User: I want to learn what makes an antibody Fv (VH and VL) a better binder for RelE, a bacterial toxin that cuts mRNA on the ribosome. These are the sequences to start from, numbered sequentially along each chain.
Target, RelE: MARVIYSNAALADFERIIEFLLQQAPDSAQSALEQIRGAVTILESYPEIGRRVDGERRELVVRYGASGYVALYRFDPVHNVARILRIRHQREAGYRD
Starting design, VH and VL: VH: EVQLQQSGAELVRPGSSVKISCKGSGYSLINKDINWVKQRPGQGLEWIGQIHIGYDVTNYNGKFKGKATLTADKSSSTAYMQLSSLTSEDSAVYFCASRSYTGSPALQFWGQGTSVTVSS VL: DIVLTQSPASLTVSLGQRATISCRASESLLQSGIIYLHWYQQKPGQPPKLLIYRASTLQSGIPARFSGSGSRTDFTLTINPVEADDVATYYCQQTYSVPSTFGGGTKLEIK

Modelled complex:
């Protein structure tokens, strides 16, 4: 199984997403975190399932009710590691599909 | 708190098929990897396979290929297992189970089990 | 497939004593510092309950009298002291490779 790890940038993205949800819908913040983490576990068994966006990086689409998130990641087959690079809400900063 | 709810007990004839369901109680399973486990009376546990509902990706124990079919309905966030060509050896309790999201593949959350009885 | 061999198949201990249950894997369950061996408790008519994951990490809400140890292929579940509520069957599971497999189980009884 591949190991899934989060970069410092991805952890900061989590903090930003959680902070936004705590202002708007506090009870939803923990659920969103759990749903994103749950979706990302697919990479343990299928690290190449995400859509390739360039030579090394892939995107995993995370559905969560009416909301959507995207996880940008890179798979290192030598070390068998899927590194989560960024996490964005689909409507944030013009993030590409 | 994740609670998995399974469909009710089934009493069926040899040679028939049965389909059992697994759904979160007030909780969407869209981003979960649902595992299915068989337990015959007085016996141990056998892993049948797993399905990720949102991505519709399956893995099977080779022993259950052709016997078990794992499917999901994304709109209802429900996982299903169909057992075909039933024999007395398929009489068992069948559990659905899911892992914690926090970095362990261990099965933290379990359904109540669905008893399937195949009688001649 | 990875075979998990549990021993003993059953054991009887006195209340307040130590119970020790062994699980031996046919292959190493260690990869990159992570051990893919987990322990469950199951009482009649109930689903299994996760006790310990990754060989030695106690699941939240499980009493500290349960502990796990081991490396690569040889693993141990220890219950110390044994209490009346611990009457159950105990299973190990590997999640290192597909198919995931379980040990044959160990039934614990109290004198």
């Amino acid at each position: 199984m591949a190991r899934v790890i989060y970069s410092n940038a991805a952890l900061a993205d989590f903090e930003r997403i959680i902070e936004f949800l705590l202002q708007q819908a506090p009870d939803s913040a923990q659920s969103a975190l759990e749903q994103i983490r749950g979706a990302v576990t697919i990479l343990e068994s299928y690290p190449e399932i995400g859509r390739r966006v360039d030579g090394e990086r892939r995107e995993l689409v995370v559905r969560y009710g009416a909301s959507g998130y995207v996880a940008l990641y890179r798979f290192d087959p030598v070390h068998n590691v899927a590194r989560i690079l960024r996490i964005r809400h689909q409507r944030e900063a013009g993030y590409r599909d | 708190e994740v609670q998995l709810q399974q469909s009710g007990a089934e009493l069926v004839r040899p040679g028939s098929s049965v389909k059992i369901s697994c759904k979160g109680s007030g909780y969407s399973l869209i981003n979960k990897d649902i595992n299915w486990v068989k337990q015959r009376p007085g016996q141990g546990l056998e892993w049948i396979g797993q399905i990720h509902i949102g991505y519709d990706v399956t893995n099977y124990n080779g022993k259950f290929k052709g016997k078990a079919t794992l499917t999901a309905d994304k709109s209802s966030s429900t996982a299903y297992m169909q057992l075909s060509s039933l024999t007395s050896e398929d009489s068992a309790v069948y559990f659905c189970a899911s892992r914690s999201y926090t970095g362990s593949p261990a099965l933290q959350f379990w359904g109540q089990g669905t008893s399937v009885t195949v009688s001649s | 497939d990875i075979v998990l061999t549990q021993s003993p198949a059953s054991l009887t201990v006195s209340l307040g004593q130590r119970a020790t249950i062994s699980c031996r894997a046919s292959e190493s369950l260690l990869q990159s510092g992570i051990i893919y061996l987990h322990w469950y408790q199951q009482k009649p008519g109930q689903p299994p309950k996760l006790l310990i994951y990754r060989a030695s990490t106690l699941q939240s809400g499980i009493p500290a009298r349960f502990s796990g140890s081991g490396s690569r292929t040889d693993f141990t579940l220890t219950i110390n002291p044994v209490e009346a509520d611990d009457v159950a069957t105990y299973y190990c599971q590997q999640t290192y490779s597909v198919p995931s497999t379980f040990g044959g189980g160990t039934k614990l009884e109290i004198k």
How does the starting design sit on the target?

Reply: In the model, VH does most of the work. VH Tyr55 rests on target Ile42, Ile49 and Leu60 and hydrogen-bonds to the backbone of target Val61. VH Asn31 hydrogen-bonds to target Gln35 and to the backbone of target Arg63, while VH Arg99 forms a salt bridge with target Glu44. VL contributes Ile34, against target Arg3, and Tyr36, against target Met1. The structures are modelled, and every effect on binding described here comes from a computed judgement of the interface, not from an experiment.

User: Step one is p.His52Val in VH. Should this variant bind the target worse than the running best, which for now is the starting design?

Reply: No, it is predicted to bind about the same, so the running best stays as it is. VH His52 lies in CDR-H2 against target Ile42. The model gives no dependable position for Val52, but valine is also able to sit against a greasy isoleucine, which may be why little is lost.

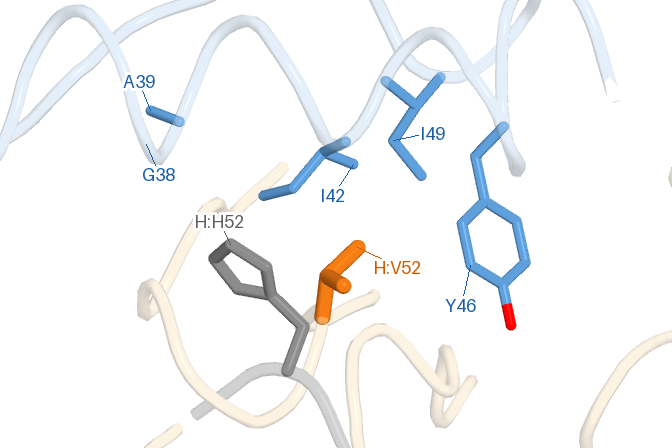
VH p.His52Val near target Gly38, Ala39, Ile42, Tyr46 and Ile49, with the old side chain in gray, the new one in orange and the target's residues in blue. The close-ups each come from a single predicted structure, whose polar contacts are dashed; the text goes by what most predictions agree on, which may be fewer bonds.

User: Next is p.Tyr55Leu in VH. How would it change the interaction with the target?

Reply: It is predicted to weaken it, and the substitution is dropped. Tyr55 covers target Ile42, Ile49 and Leu60 and also hydrogen-bonds to the backbone of target Val61. Leucine is greasy too, but it has neither the aromatic ring nor the hydroxyl, so it probably cannot replace both contacts. Its own placement in the model is uncertain.

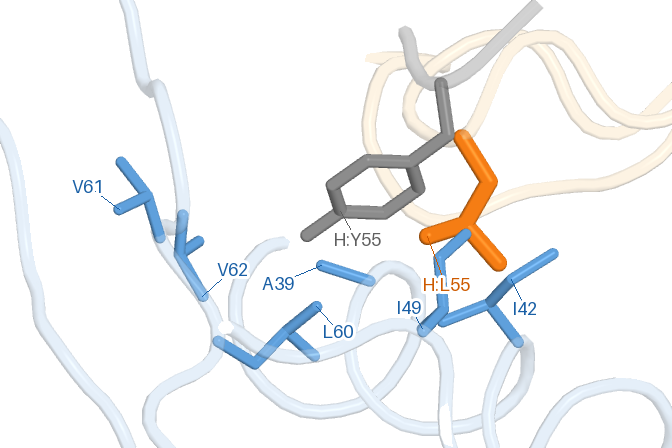
VH p.Tyr55Leu, laid onto the earlier design's pose, near target Ala39, Ile42, Ile49, Leu60, Val61 and Val62.

User: Does p.Arg99Asn in VH confer improved recognition of the target?

Reply: No, recognition is predicted to worsen, and Arg99 stays. This CDR-H3 arginine packs on target Thr41 and pairs its positive charge with target Glu44. Asparagine is polar but uncharged, so the likely cost is the salt bridge. Where the new side chain settles is unclear.

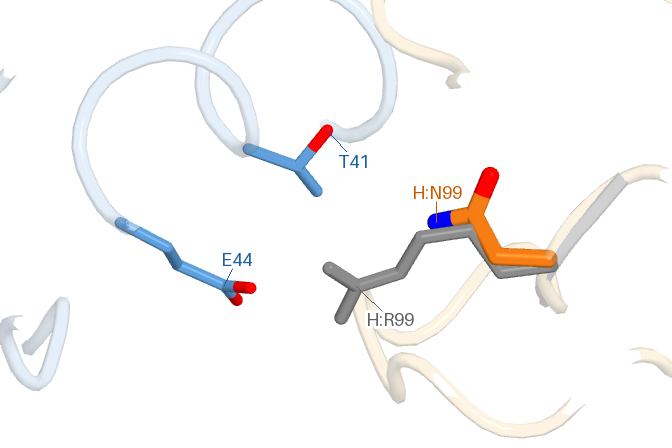
VH p.Arg99Asn, laid onto the earlier design's pose, near target Thr41 and Glu44.

User: In what direction, if any, would p.Pro105Met in VH move binding?

Reply: Downward, by prediction, so it is not kept. VH Pro105, also in CDR-H3, packs on target Met1. Methionine is just as nonpolar, so greasiness alone does not seem to be enough here. The contacts do not show what goes wrong, because the model cannot place Met105 with confidence.

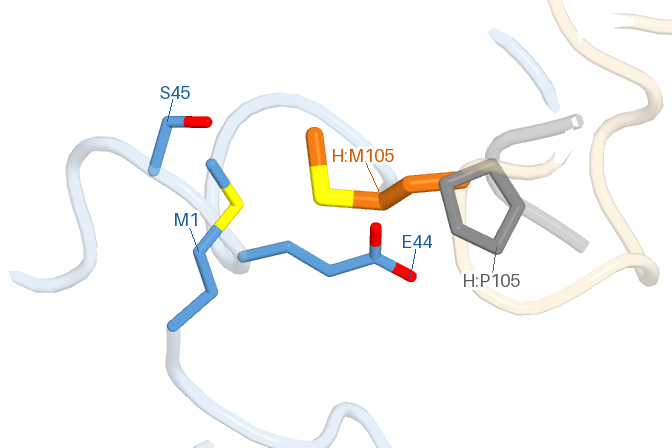
VH p.Pro105Met near target Met1, Glu44 and Ser45.

User: Turning to the light chain, should the p.Gln31Arg variant in VL bind worse than the running best?

Reply: Yes, it is predicted to bind worse, and Gln31 remains. In CDR-L1, this glutamine only grazes target Met1 and Asn80. Arginine brings a positive charge to a neighbourhood that includes target Arg3, so repulsion is a plausible inference, though no reliable pose of Arg31 confirms it.

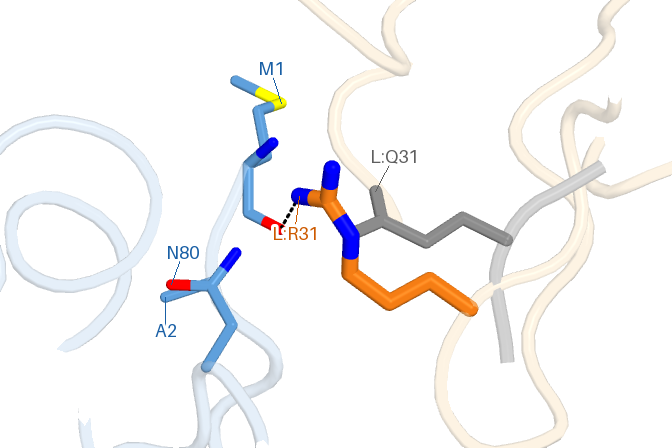
VL p.Gln31Arg near target Met1, Ala2 and Asn80.

User: Back at VH position 99, how would p.Arg99Tyr change the interaction?

Reply: It is expected to weaken it, so arginine is retained again. Tyrosine offers a large aromatic ring in place of the side chain that packs on target Thr41 and bridges to target Glu44. Like asparagine, it carries no positive charge, which fits the idea that the charge matters. The modelled position of Tyr99 is not trustworthy.

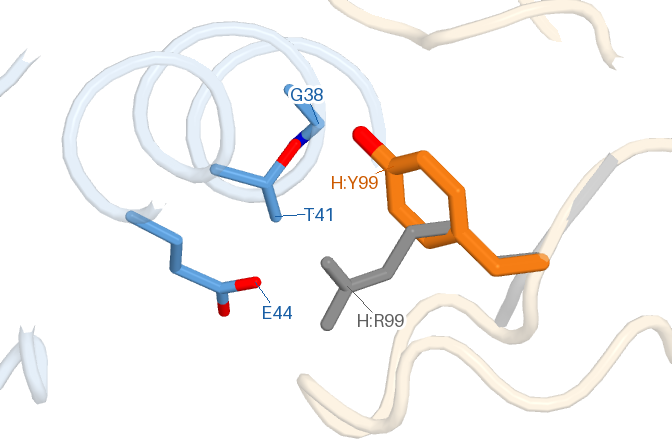
VH p.Arg99Tyr, laid onto the earlier design's pose, near target Gly38, Thr41 and Glu44.

User: Does p.Thr95Met in VL give improved recognition?

Reply: No, the prediction is poorer recognition, and the substitution is set aside. VL Thr95, in CDR-L3, has only a marginal contact with target Met1. Methionine is longer and less polar and might have been expected to add contact, yet the model shows no settled place for it. The contacts leave the loss unexplained.

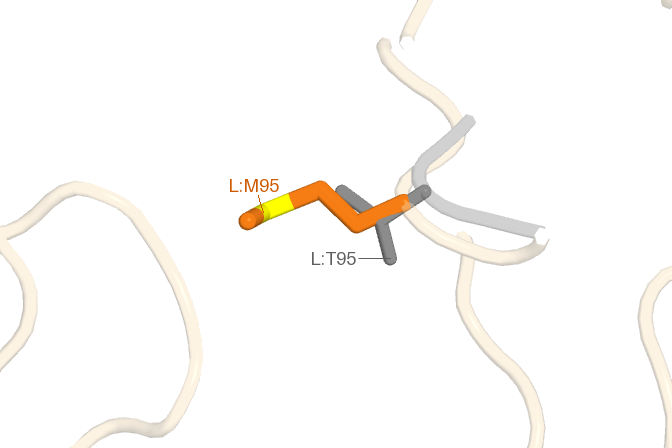
VL p.Thr95Met, with no target residue close enough to be drawn.

User: Which way would p.Tyr55Phe in VH move binding?

Reply: Downward, according to the prediction, and Tyr55 is kept. Phenylalanine retains the aromatic ring that could cover target Ile42, Ile49 and Leu60, but it lacks the hydroxyl. The hydrogen bond to the backbone of target Val61 is therefore the likely loss, one that leucine would share. Phe55 itself is not confidently placed.

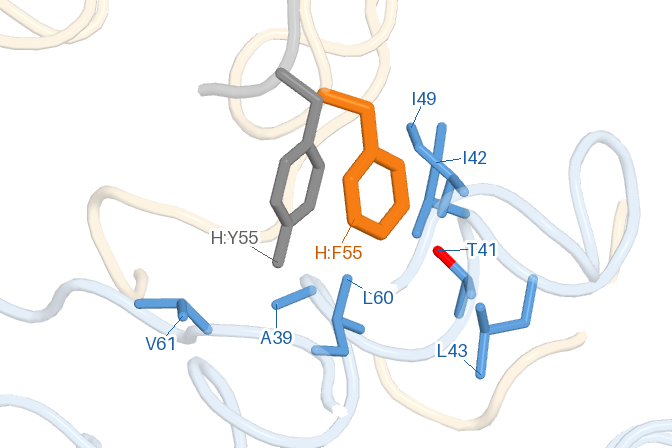
VH p.Tyr55Phe, laid onto the earlier design's pose, near target Ala39, Thr41, Ile42, Leu43, Ile49, Leu60 and Val61.

User: Should p.Tyr27Met in VH make the binder worse than the running best?

Reply: No, it is predicted to rank about level, so nothing is carried forward. VH Tyr27, in CDR-H1, makes only slight contact with target Glu34 and Gln35, and Met27 still brushes Gln35. With so little at stake before or after, a flat result is unsurprising.

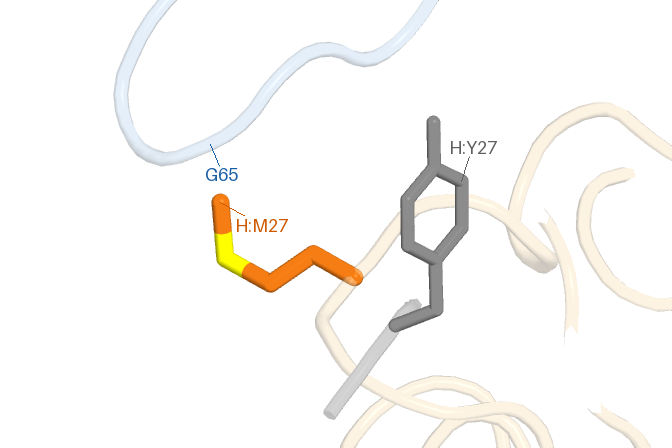
VH p.Tyr27Met near target Gly65, with the old binder laid onto the new pose.

User: How would p.Asn31Gly in VH change the interaction?

Reply: It is predicted to weaken it, and Asn31 stays. The asparagine hydrogen-bonds to target Gln35 and to the backbone of target Arg63, and packs on target Ala39. Glycine has no side chain with which to do any of this, which probably accounts for the drop, even though the loop's new position is uncertain.

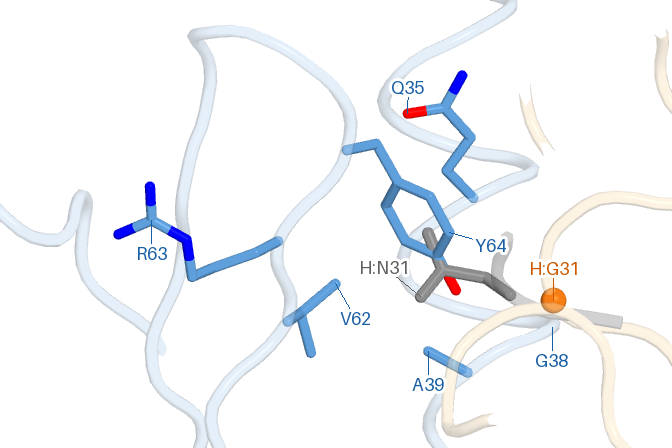
VH p.Asn31Gly near target Gln35, Gly38, Ala39, Val62, Arg63 and Tyr64.

User: Does p.Arg99Glu in VH improve recognition of the target?

Reply: No, recognition is again predicted to be worse, and the running best is unchanged. Glutamate reverses the charge, setting a negative side chain where Arg99 had paired with target Glu44. Repulsion is the natural inference. Asparagine, tyrosine and glutamate all lack the positive charge, and all are predicted to bind less well.

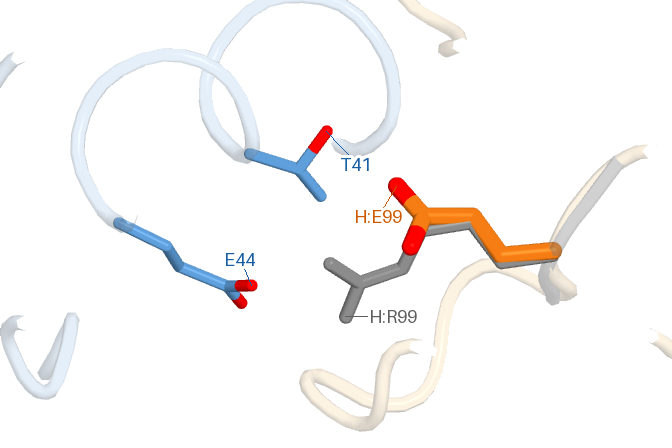
VH p.Arg99Glu, laid onto the earlier design's pose, near target Thr41 and Glu44.

User: In what direction would p.Lys32Met in VH move binding?

Reply: Upward, by prediction, and Met32 is carried forward into the running best. Neither Lys32 nor Met32, in CDR-H1, holds a steady contact with the target here. Instead, the whole pose shifts. VH Asp33 gains a hydrogen bond and packing with target Tyr46, and VH Gln50 also packs on Tyr46. In exchange, VH Asn31 loses its bond to target Gln35, VH Tyr55 its packing on target Ile42, and VH Asn59 its bond to target Tyr46. Removing a charge that had no partner may help, but that is only an inference.

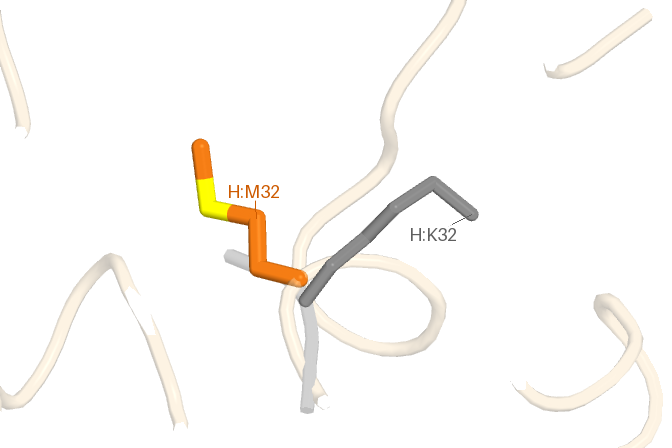
VH p.Lys32Met, with the old binder laid onto the new pose and no target residue close enough to be drawn.

User: With Met32 in place, should p.Thr102Ser in VH bind worse than the running best?

Reply: No, about the same is predicted, and Thr102 stays. In CDR-H3, both threonine and serine make only light contact with target Glu34 and Gly38. Serine is slightly smaller but keeps the hydroxyl, so the change is mild at a spot that contributes little.

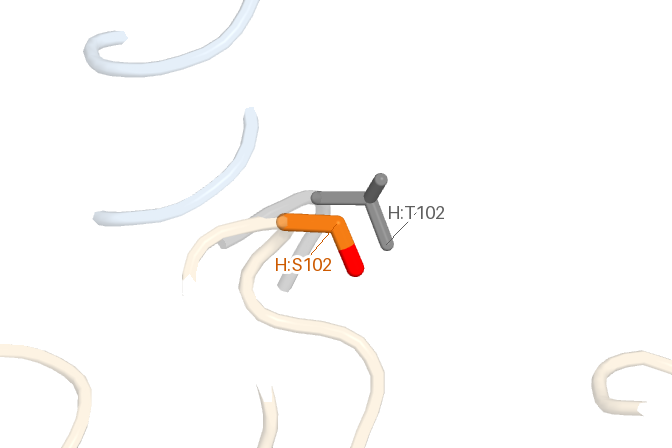
VH p.Thr102Ser, with no target residue close enough to be drawn.

User: How would p.Tyr36Phe in VL change the interaction?

Reply: It is predicted to weaken it greatly, so Tyr36 is kept. In the running best, this CDR-L1 tyrosine packs on target Met1 and hydrogen-bonds to target Glu44. Phenylalanine keeps the ring but not the hydroxyl, so the lost bond to Glu44 is the probable cause. The model does not settle on a position for Phe36.

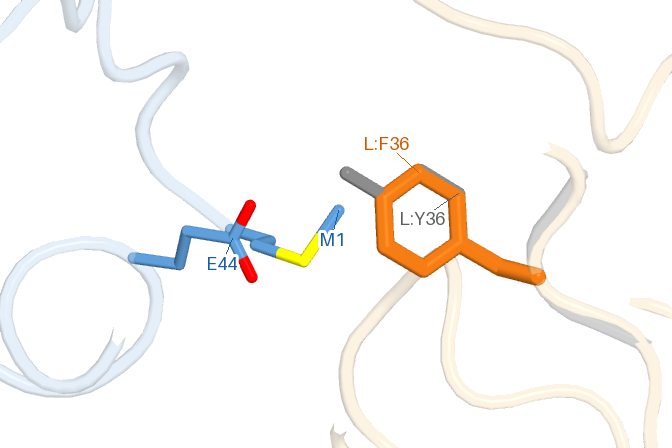
VL p.Tyr36Phe, laid onto the earlier design's pose, near target Met1 and Glu44.

User: Does p.Tyr55Phe in VH, tried again now that Met32 is present, confer improved recognition?

Reply: No, recognition is predicted to be far worse, a larger drop than the same substitution showed in the starting design. Tyr55 now packs on target Ile49 and Leu60. Phenylalanine could still cover those, so the missing hydroxyl remains the best suspect, though Phe55 again has no firm pose. Tyrosine stays.

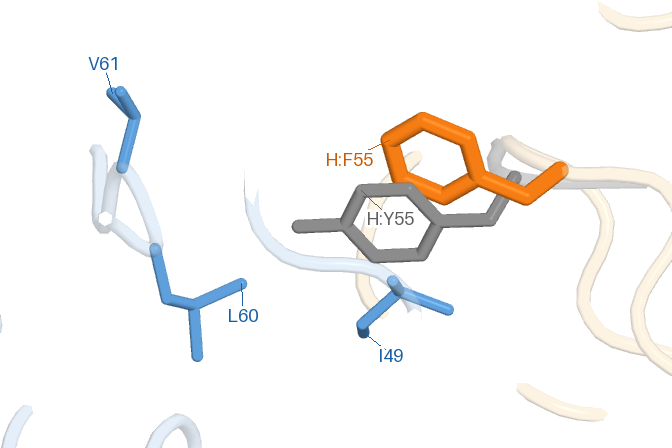
VH p.Tyr55Phe, laid onto the earlier design's pose, near target Ile49, Leu60 and Val61.

User: And p.Val57Pro in VH: which way would that move binding?

Reply: Upward, and by a large predicted margin, so Pro57 joins Met32 in the running best. Both valine and proline, in CDR-H2, pack on target Tyr46 and Ile49. Elsewhere, VH Met32 now packs on target Gly38, while a hydrogen bond from the backbone of VH Gly103 to target Thr41 disappears. These modest changes do not explain so large a gain. Proline's stiffer backbone might help hold the loop, but that is a guess.

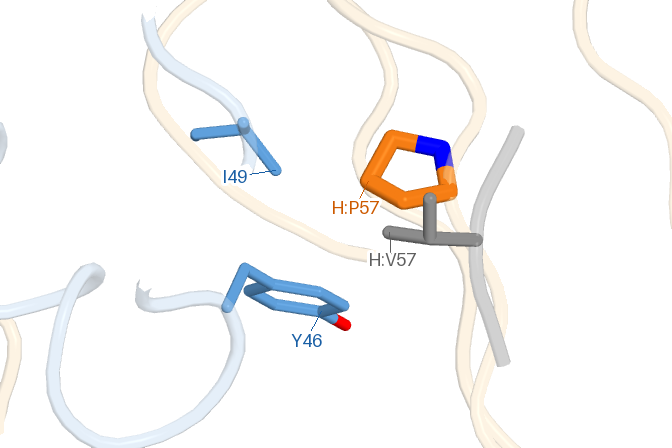
VH p.Val57Pro near target Tyr46 and Ile49.

User: Which design comes out on top, and what does it look like?

Reply: The best is the one carrying p.Lys32Met and p.Val57Pro, both in VH, with VL unchanged. It is predicted to bind far better than the starting design, and its modelled interface is a confident one.
Final design, VH and VL: VH: EVQLQQSGAELVRPGSSVKISCKGSGYSLINMDINWVKQRPGQGLEWIGQIHIGYDPTNYNGKFKGKATLTADKSSSTAYMQLSSLTSEDSAVYFCASRSYTGSPALQFWGQGTSVTVSS VL: DIVLTQSPASLTVSLGQRATISCRASESLLQSGIIYLHWYQQKPGQPPKLLIYRASTLQSGIPARFSGSGSRTDFTLTINPVEADDVATYYCQQTYSVPSTFGGGTKLEIK

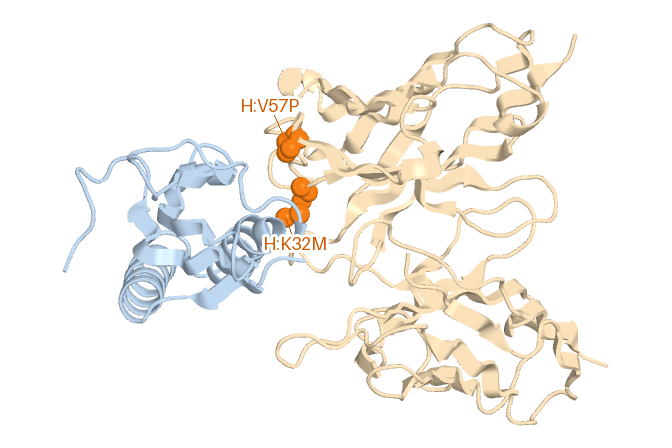
The whole final complex, with the target in pale blue, the binder in pale orange and the side chains that differ from the start, VH Met32 and Pro57, as orange spheres.

User: So what does this target want from a binder?

Reply: The predictions favor a tyrosine at VH 55, where the ring meets target Ile49 and Leu60 and the hydroxyl reaches the backbone of Val61; neither leucine nor phenylalanine suffices. They favor tyrosine at VL 36 as well, against target Met1 and Glu44. VH 31 needs a polar side chain such as asparagine, which in the final model bonds to the backbone of target Arg63; glycine is too bare.

VH 99 should stay arginine beside the acidic Glu44. The final model shows it bonding to target Ser45 instead of bridging to Glu44, so the charge argument is reasonable but unproven. Proline suits VH 57, against target Tyr46 and Ile49, and VH 105, against target Met1, where methionine does worse. At VH 32, uncharged methionine is preferred to lysine.

What to avoid is trimming the tyrosine hydroxyls, removing or reversing the charge at VH 99, or adding bulk at VL 31 and 95 near target Met1, where arginine and methionine respectively are predicted to hurt. VH 27, 52 and 102 tolerate the single changes tried, so they look like less promising places to seek gains.